Mutating a minibinder against an acyl-ACP thioesterase hotdog domain protein

The target is an acyl-ACP thioesterase N-terminal hotdog domain-containing protein from Flavobacteriia.

Target sequence: MFEKKIRVQQSDLDQLEHVNNVKYVDWVQDIALEHWNKKAPLEMQEKWVWVMTKHCIEYRKASFLGNTISVKTYLESSNGAMATRIVEFYNESDNKASVTSTTSWCLLDASTFKPKRIPEDVSAVFIE

Starting binder sequence: MYELSEEEKEKAYEIYKKTRGSIKAIHKFLQEIAEKHGIKKGVVEVEFPKNDNEKVKVRIIFSN

Modelled complex:
């Protein structure tokens, strides 16, 4: 599992003074890339590319200026070339996620851009 | 539950082609539709085509 905290800033808000729903889409992509970049060796990062094939995001509760959002992410499962990632956004001390995302990712060989079965060393990067 | 019209699905496909599969552009379009219908909560799902003959699959499901 990989996690970080985000402090909601004015630039994150929509005209209703809630965190913009599109901003969560940015944050999902950011934390997924950050997780890979921090855990995978540079040589591995050069060899493999992850491509998102599906994004499901559920908005349950708004967050506001000055809120601290705890973001948690992990791979829920993998099969063949495909992996499923969960991202959960917790506002302040709430015990239920305000927003959740499920993304499907396909592993590609960086030189050919063809799908490849996820090697054990690659999948081990996300295990903690 | 709100389901996209065929016109809205076609627009999402046009955005997919025009932006070379930008997830952000597709979600921005879907958010505009949700706001138009007063949707505050719900699920947005985008699935990218596996080949050139398939269209992007998009849906909005809301709980209000």
């Amino acid at each position: 599992m990989f996690e970080k905290k985000i402090r909601v800033q004015q630039s994150d808000l929509d005209q209703l003074e809630h965190v913009n729903n599109v901003k969560y889409v940015d944050w999902v992509q950011d934390i997924a890339l950050e997780h890979w970049n921090k855990k995978a060796p540079l040589e591995m990062q050069e060899k493999w590319v992850w491509v998102m094939t599906k994004h499901c995001i559920e908005y349950r509760k708004a967050s506001f200026l000055g809120n601290t959002i705890s973001v948690k992410t992990y791979l829920e499962s993998s099969n063949g070339a495909m992996a499923t990632r969960i991202v959960e956004f917790y506002n302040e001390s709430d015990n239920k996620a305000s927003v959740t995302s499920t993304t499907s990712w396909c592993l590609l060989d960086a030189s050919t851009f063809k799908p490849k079965r996820i090697p054990e060393d690659v999948s081990a990067v996300f295990i903690e | 539950m709100y389901e996209l019209s065929e016109e809205e699905k076609e627009k999402a496909y046009e955005i997919y082609k025009k932006t070379r599969g930008s997830i952000k552009a597709i979600h921005k379009f879907l958010q505009e539709i949700a706001e138009k219908h007063g949707i505050k909560k719900g699920v947005v799902e985008v699935e990218f085509p596996k080949n050139d003959n398939e269209k992007v699959k998009v849906r909005i499901i809301f709980s209000n």

Every structure and binding outcome described here is a computational prediction rather than a measurement.

Mutant 1. What happens when the binder's first strand takes G42L, V43W and V46S?

Prediction: Affinity is expected to fall. In the parent sequence, the backbones of G42 and V46 hydrogen-bond to those of target Y59 and H55, while V43 rests against target E58. The mutant cannot be placed reliably on the target. Disturbed strand pairing is plausible, but no single mutation can be blamed.

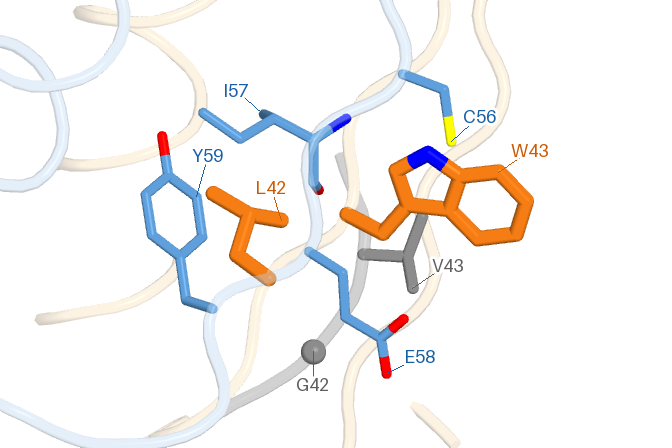
V43W and G42L overlaid on the parent's pose near target C56, I57, E58 and Y59, with old side chains gray, new ones orange and target residues blue. Dashes in these pictures mark polar contacts in a single prediction; only those that persist from model to model count as bonds in the text.

Mutant 2. What does V44R do in the same strand?

Prediction: The mutant is predicted to bind worse. Binder V44 pairs with the backbone of target I57, and with arginine no dependable bound arrangement emerges. A long, charged side chain may fit poorly where compact, strand-favoring valine sits.

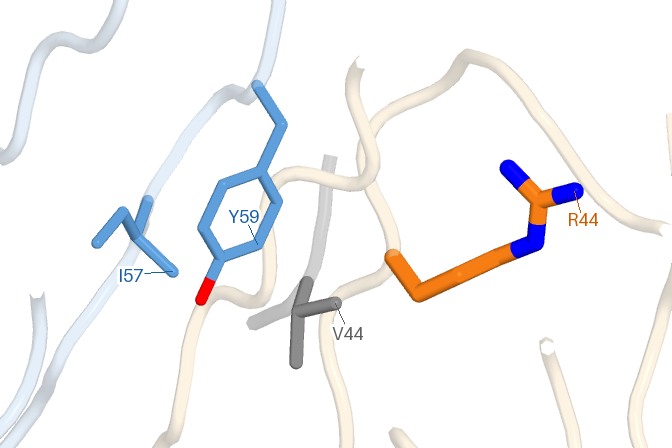
V44R overlaid on the parent's pose near target I57 and Y59.

Mutant 3. How does A34M in the binder's second helix fare?

Prediction: Modelled binding is far stronger, and A34M joins the parent sequence. Neither side chain touches the target consistently, but binder H27 now packs against target H55, and binder V44 against target Y59. The larger hydrophobic residue may act indirectly, settling the helix and strand against the target.

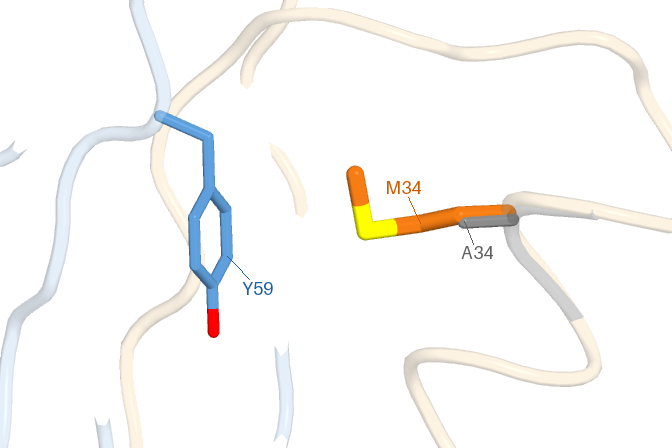
A34M with target Y59.

Mutant 4. What follows from K28Y and Q31F in the second helix, with F48H in the loop after the first strand?

Prediction: This mutant is far inferior by the score. Binder Y28 meets target V22 more fully than lysine does. Binder F31 still lies against target N21 and V22 but cannot make glutamine's hydrogen bond to N21. Binder H48 keeps the backbone bond to target T53 and loses M52. Binder I23 also trades target V25 and Q29 for M52, and binder V44 leaves target Y59. Any of these losses could contribute.

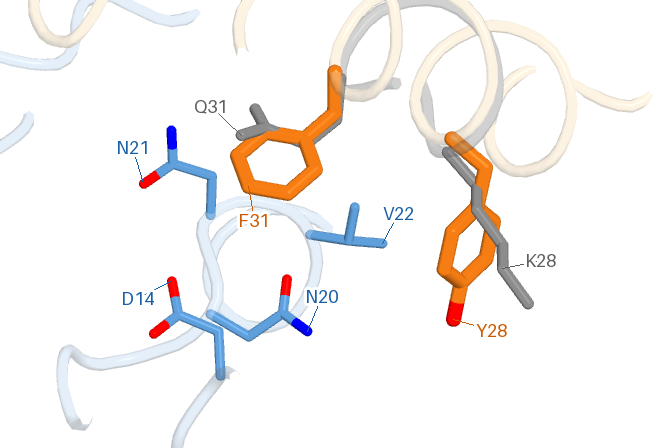
Q31F and K28Y with target D14, N20, N21 and V22.

Mutant 5. What does the charge reversal E35K do in the second helix?

Prediction: It is expected to reduce affinity. Neither the parent's glutamate nor the new lysine holds a lasting contact with the target, so the contacts do not explain the result.

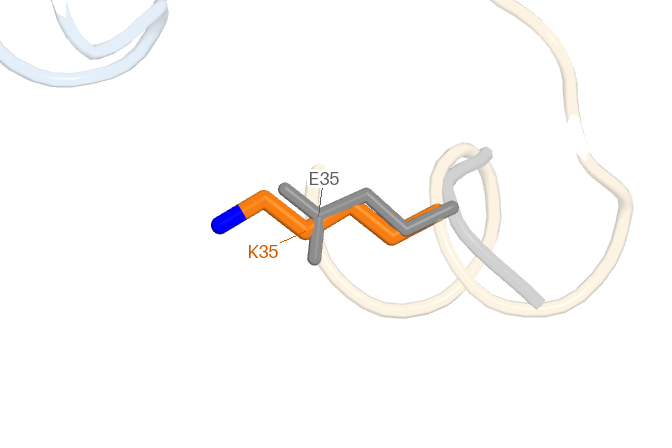
E35K, with no target residue near enough to show.

Mutant 6. How do V43N and V44M in the first strand combine with F48K in the loop?

Prediction: Computed binding is much weaker. Both strand positions keep their target partners. Binder K48 hydrogen-bonds to the backbone of target M52 but gives up phenylalanine's packing on that residue. Binder I23 again shifts from target V25 and Q29 to M52, while binder K28 settles against target V22. Lost hydrophobic packing or a less stable strand may be responsible.

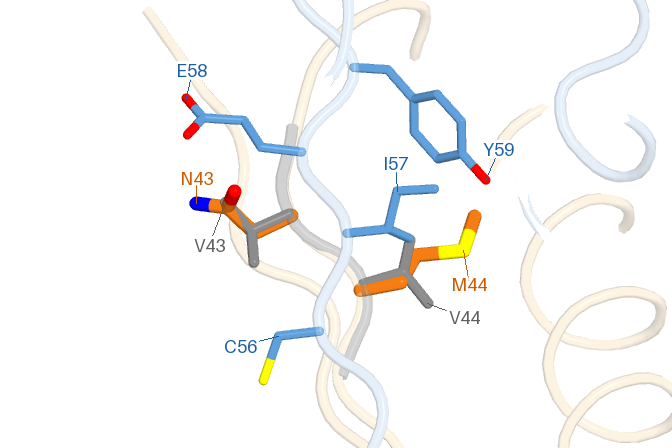
V44M and V43N with target C56, I57, E58 and Y59.

Mutant 7. What comes of I23L and K24H in the second helix, with V43I in the first strand?

Prediction: The mutant is predicted to bind better, and all three mutations are kept. Binder L23 retains target V25, Q29 and H55 and also reaches M52. Binder H24 stays against target V22 and D26, replacing the salt bridge to D26 with a hydrogen bond. Binder I43 still rests on target E58. Leucine's broader packing may outweigh a new approach between like charges, binder E35 and target D14, though its effect is not isolated.

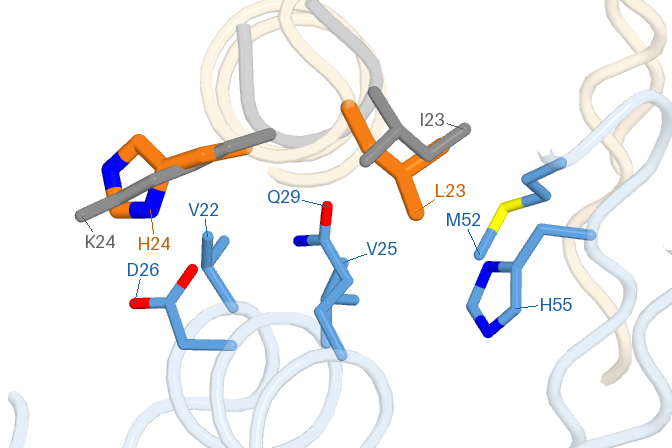
I23L and K24H with target V22, V25, D26, Q29, M52 and H55.

Mutant 8. How does K28E in the second helix fare?

Prediction: It is about level by the score and is not kept. Lysine only grazes target V22, whereas glutamate packs against it. This position appears to tolerate either charge.

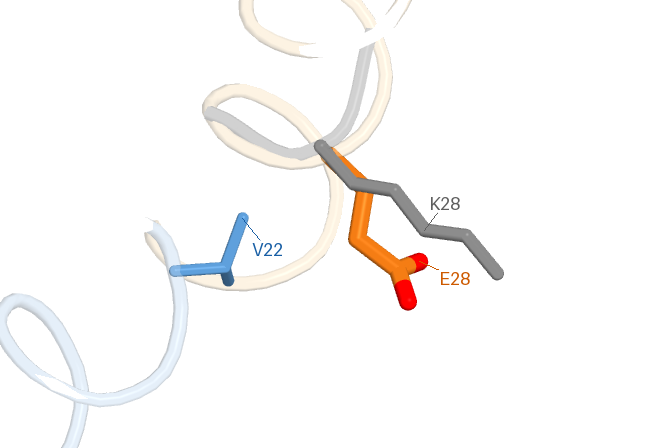
K28E with target V22.

Mutant 9. What does Q31D do in the same helix?

Prediction: Expected affinity hardly changes, and Q31 stays. Aspartate preserves both the hydrogen bond to target N21 and the packing against target N21 and V22, suggesting that a shorter polar group can do the same job.

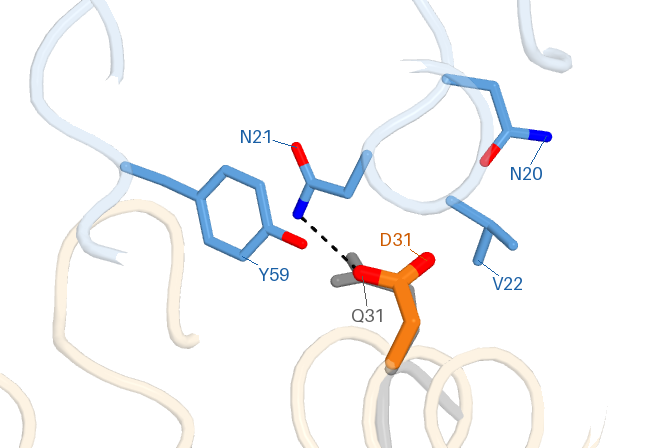
Q31D with target N20, N21, V22 and Y59.

Mutant 10. What is the effect of R59K in the binder's second strand?

Prediction: Modelled binding is essentially unchanged, so the parent sequence stands. The positive charge is conserved, and neither residue engages the target steadily.

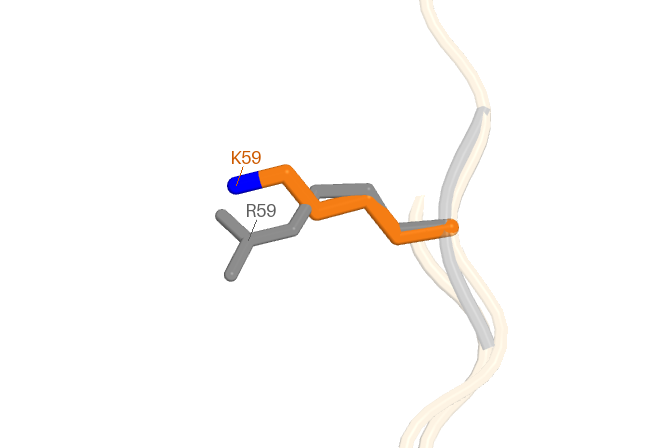
R59K, with no target residue near enough to show.

Mutant 11. What happens with V44A and E45K in the first strand and F48L in the loop?

Prediction: Together they are expected to reduce affinity sharply. Binder A44 keeps its backbone bond to target I57 but no longer reaches target Y59. Binder position 45 moves from target K54 to C56, perhaps because the two lysines repel. Binder L48 preserves phenylalanine's contacts, while binder Q31 loses target V22. The contacts cast suspicion on the strand mutations without clearing F48L.

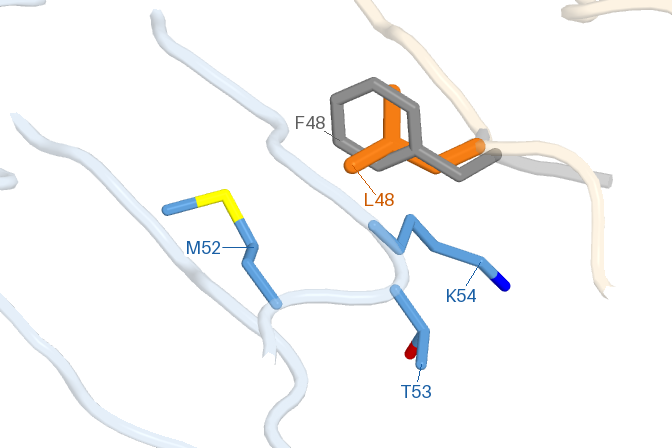
F48L with target M52, T53 and K54.

Mutant 12. How does Q31N in the second helix combine with V44Y and E45D in the first strand?

Prediction: The combination is predicted to bind far worse. Binder N31 still hydrogen-bonds to target N21 but stops packing against it, and binder Y44 keeps valine's partners. Binder D45 forms a salt bridge with target K54 and touches target C56, yet neither it nor binder E47 now packs on K54. Lost packing or tyrosine's bulk may outweigh the salt bridge.

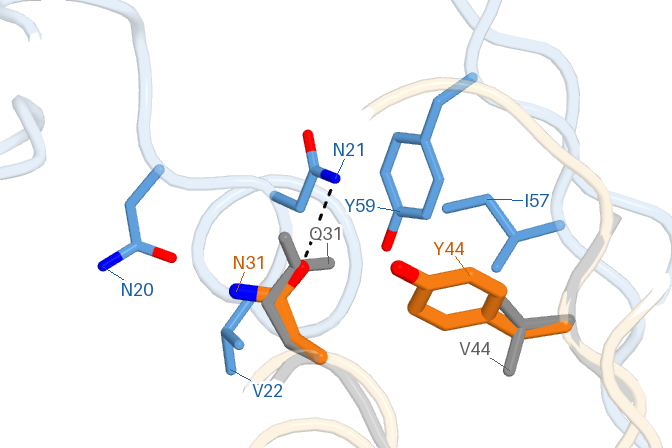
V44Y and Q31N with target N20, N21, V22, I57 and Y59.

Mutant 13. What does G42D do at the start of the first strand?

Prediction: Computed binding is much weaker. The backbone bond to target Y59 survives, but binder V44 loses its packing against that tyrosine. Glycine's small size or backbone freedom may be needed here, which also fits the result for the mutant containing G42L.

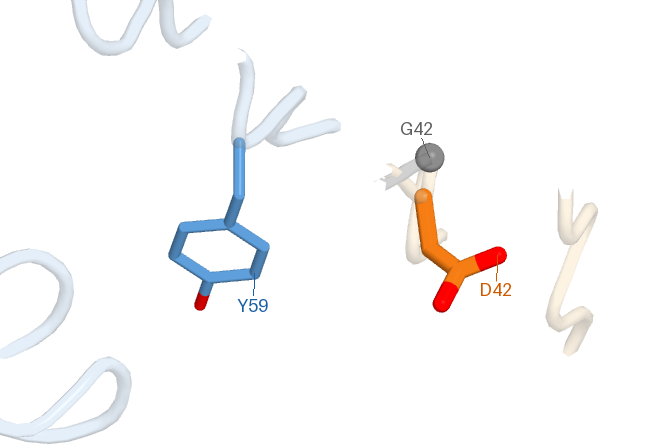
G42D with target Y59.

Mutant 14. What follows from L23I and H24Y in the second helix, with V44L in the first strand?

Prediction: By the score, the mutant is far inferior. Binder I23 loses target Q29 and M52, and binder Y24 keeps its packing but lacks the hydrogen bond to target D26. Binder L44 retains valine's partners. The helix losses offer a likely explanation, although leucine's shape in the strand could also matter.

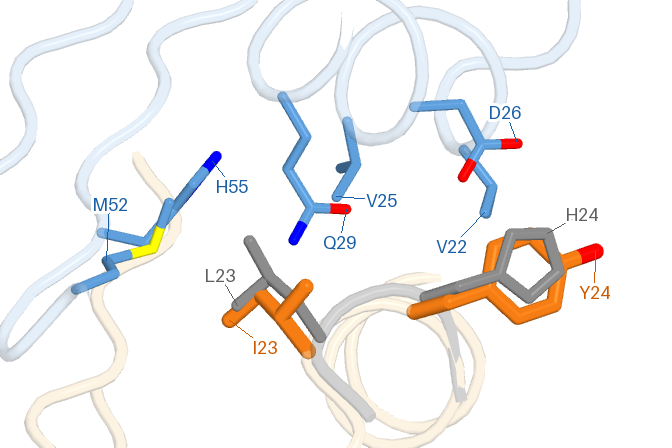
L23I and H24Y with target V22, V25, D26, Q29, M52 and H55.

Mutant 15. How does K28R in the second helix fare?

Prediction: It is expected to bind about as well as the parent sequence and is not kept. Arginine, like lysine, only brushes target V22. Binder E45 stops packing against target K54, at no evident cost.

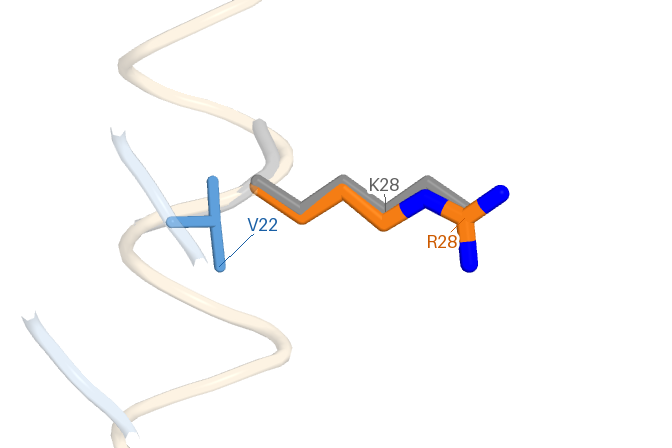
K28R with target V22.

Mutant 16. What comes of I43Y and E47R in the first strand, with F48Y in the loop?

Prediction: Modelled binding is weaker. Binder position 43 shifts from target E58 to C56. Binder R47 still touches target K54 but brings a like charge beside it, and binder Y48 holds target T53 while losing M52. Repulsion and lost hydrophobic contact are both plausible causes.

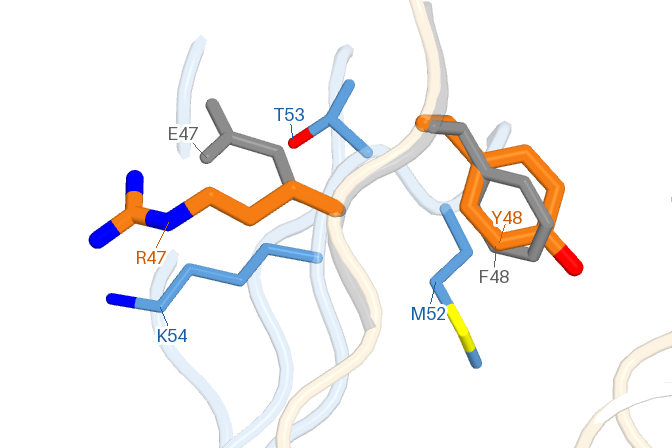
F48Y and E47R with target M52, T53 and K54.

Mutant 17. What happens with Y13H in the binder's first helix, plus R59K and F62P in its second strand?

Prediction: The set is expected to enhance affinity, and all three mutations are kept. None of these positions has a persistent target contact before or after, so the contacts leave the gain unexplained. R59K alone makes little difference, which points toward the other two mutations or the combination.

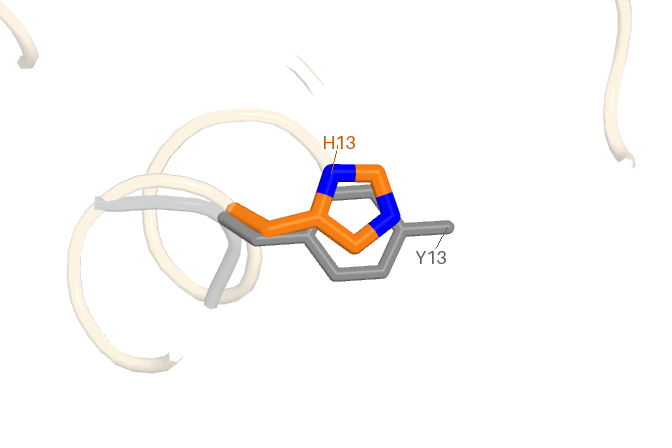
Y13H, with no target residue near enough to show.

Mutant 17 is the best design overall. It carries Y13H, I23L, K24H, A34M, V43I, R59K and F62P, has a confidently modelled interface, and is predicted to bind far better than the starting binder.

Final binder sequence: MYELSEEEKEKAHEIYKKTRGSLHAIHKFLQEIMEKHGIKKGIVEVEFPKNDNEKVKVKIIPSN

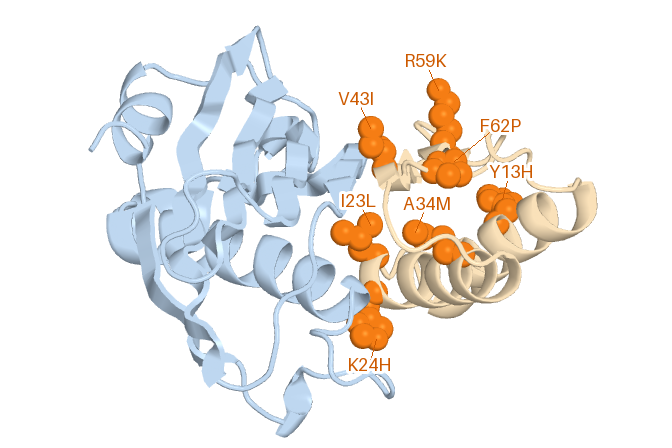
The final complex, with the target pale blue, the binder pale orange and the side chains that differ from the start as orange spheres.

Against this target, the predictions favor a binder strand that pairs with the target's own. Binder G42, V44, V46 and the adjoining F48 make backbone hydrogen bonds to target Y59, I57, H55 and T53, respectively. The favored binder residues are glycine at 42, a branched hydrophobic residue at 43 against target E58, valine at 44 against target Y59, and phenylalanine at 48 against target M52. Binder E45 and E47 complement target K54, and binder K41 rests on target R60.

On the binder's second helix, the predictions favor leucine at 23 spanning target V25, Q29, M52 and H55, and histidines at 24 and 27 that hydrogen-bond to target D26 and H55. Glutamine or aspartate at binder position 31 serves target N21. Methionine at 34 gives a large predicted gain without steady target contact, while position 28 accepts lysine, arginine or glutamate.

The predictions argue most directly against the binder mutations G42D, V44R and E35K, each tested alone. They also disfavor other replacements of binder V44 or F48 and positive charges facing target K54, though that evidence comes only from combined mutations.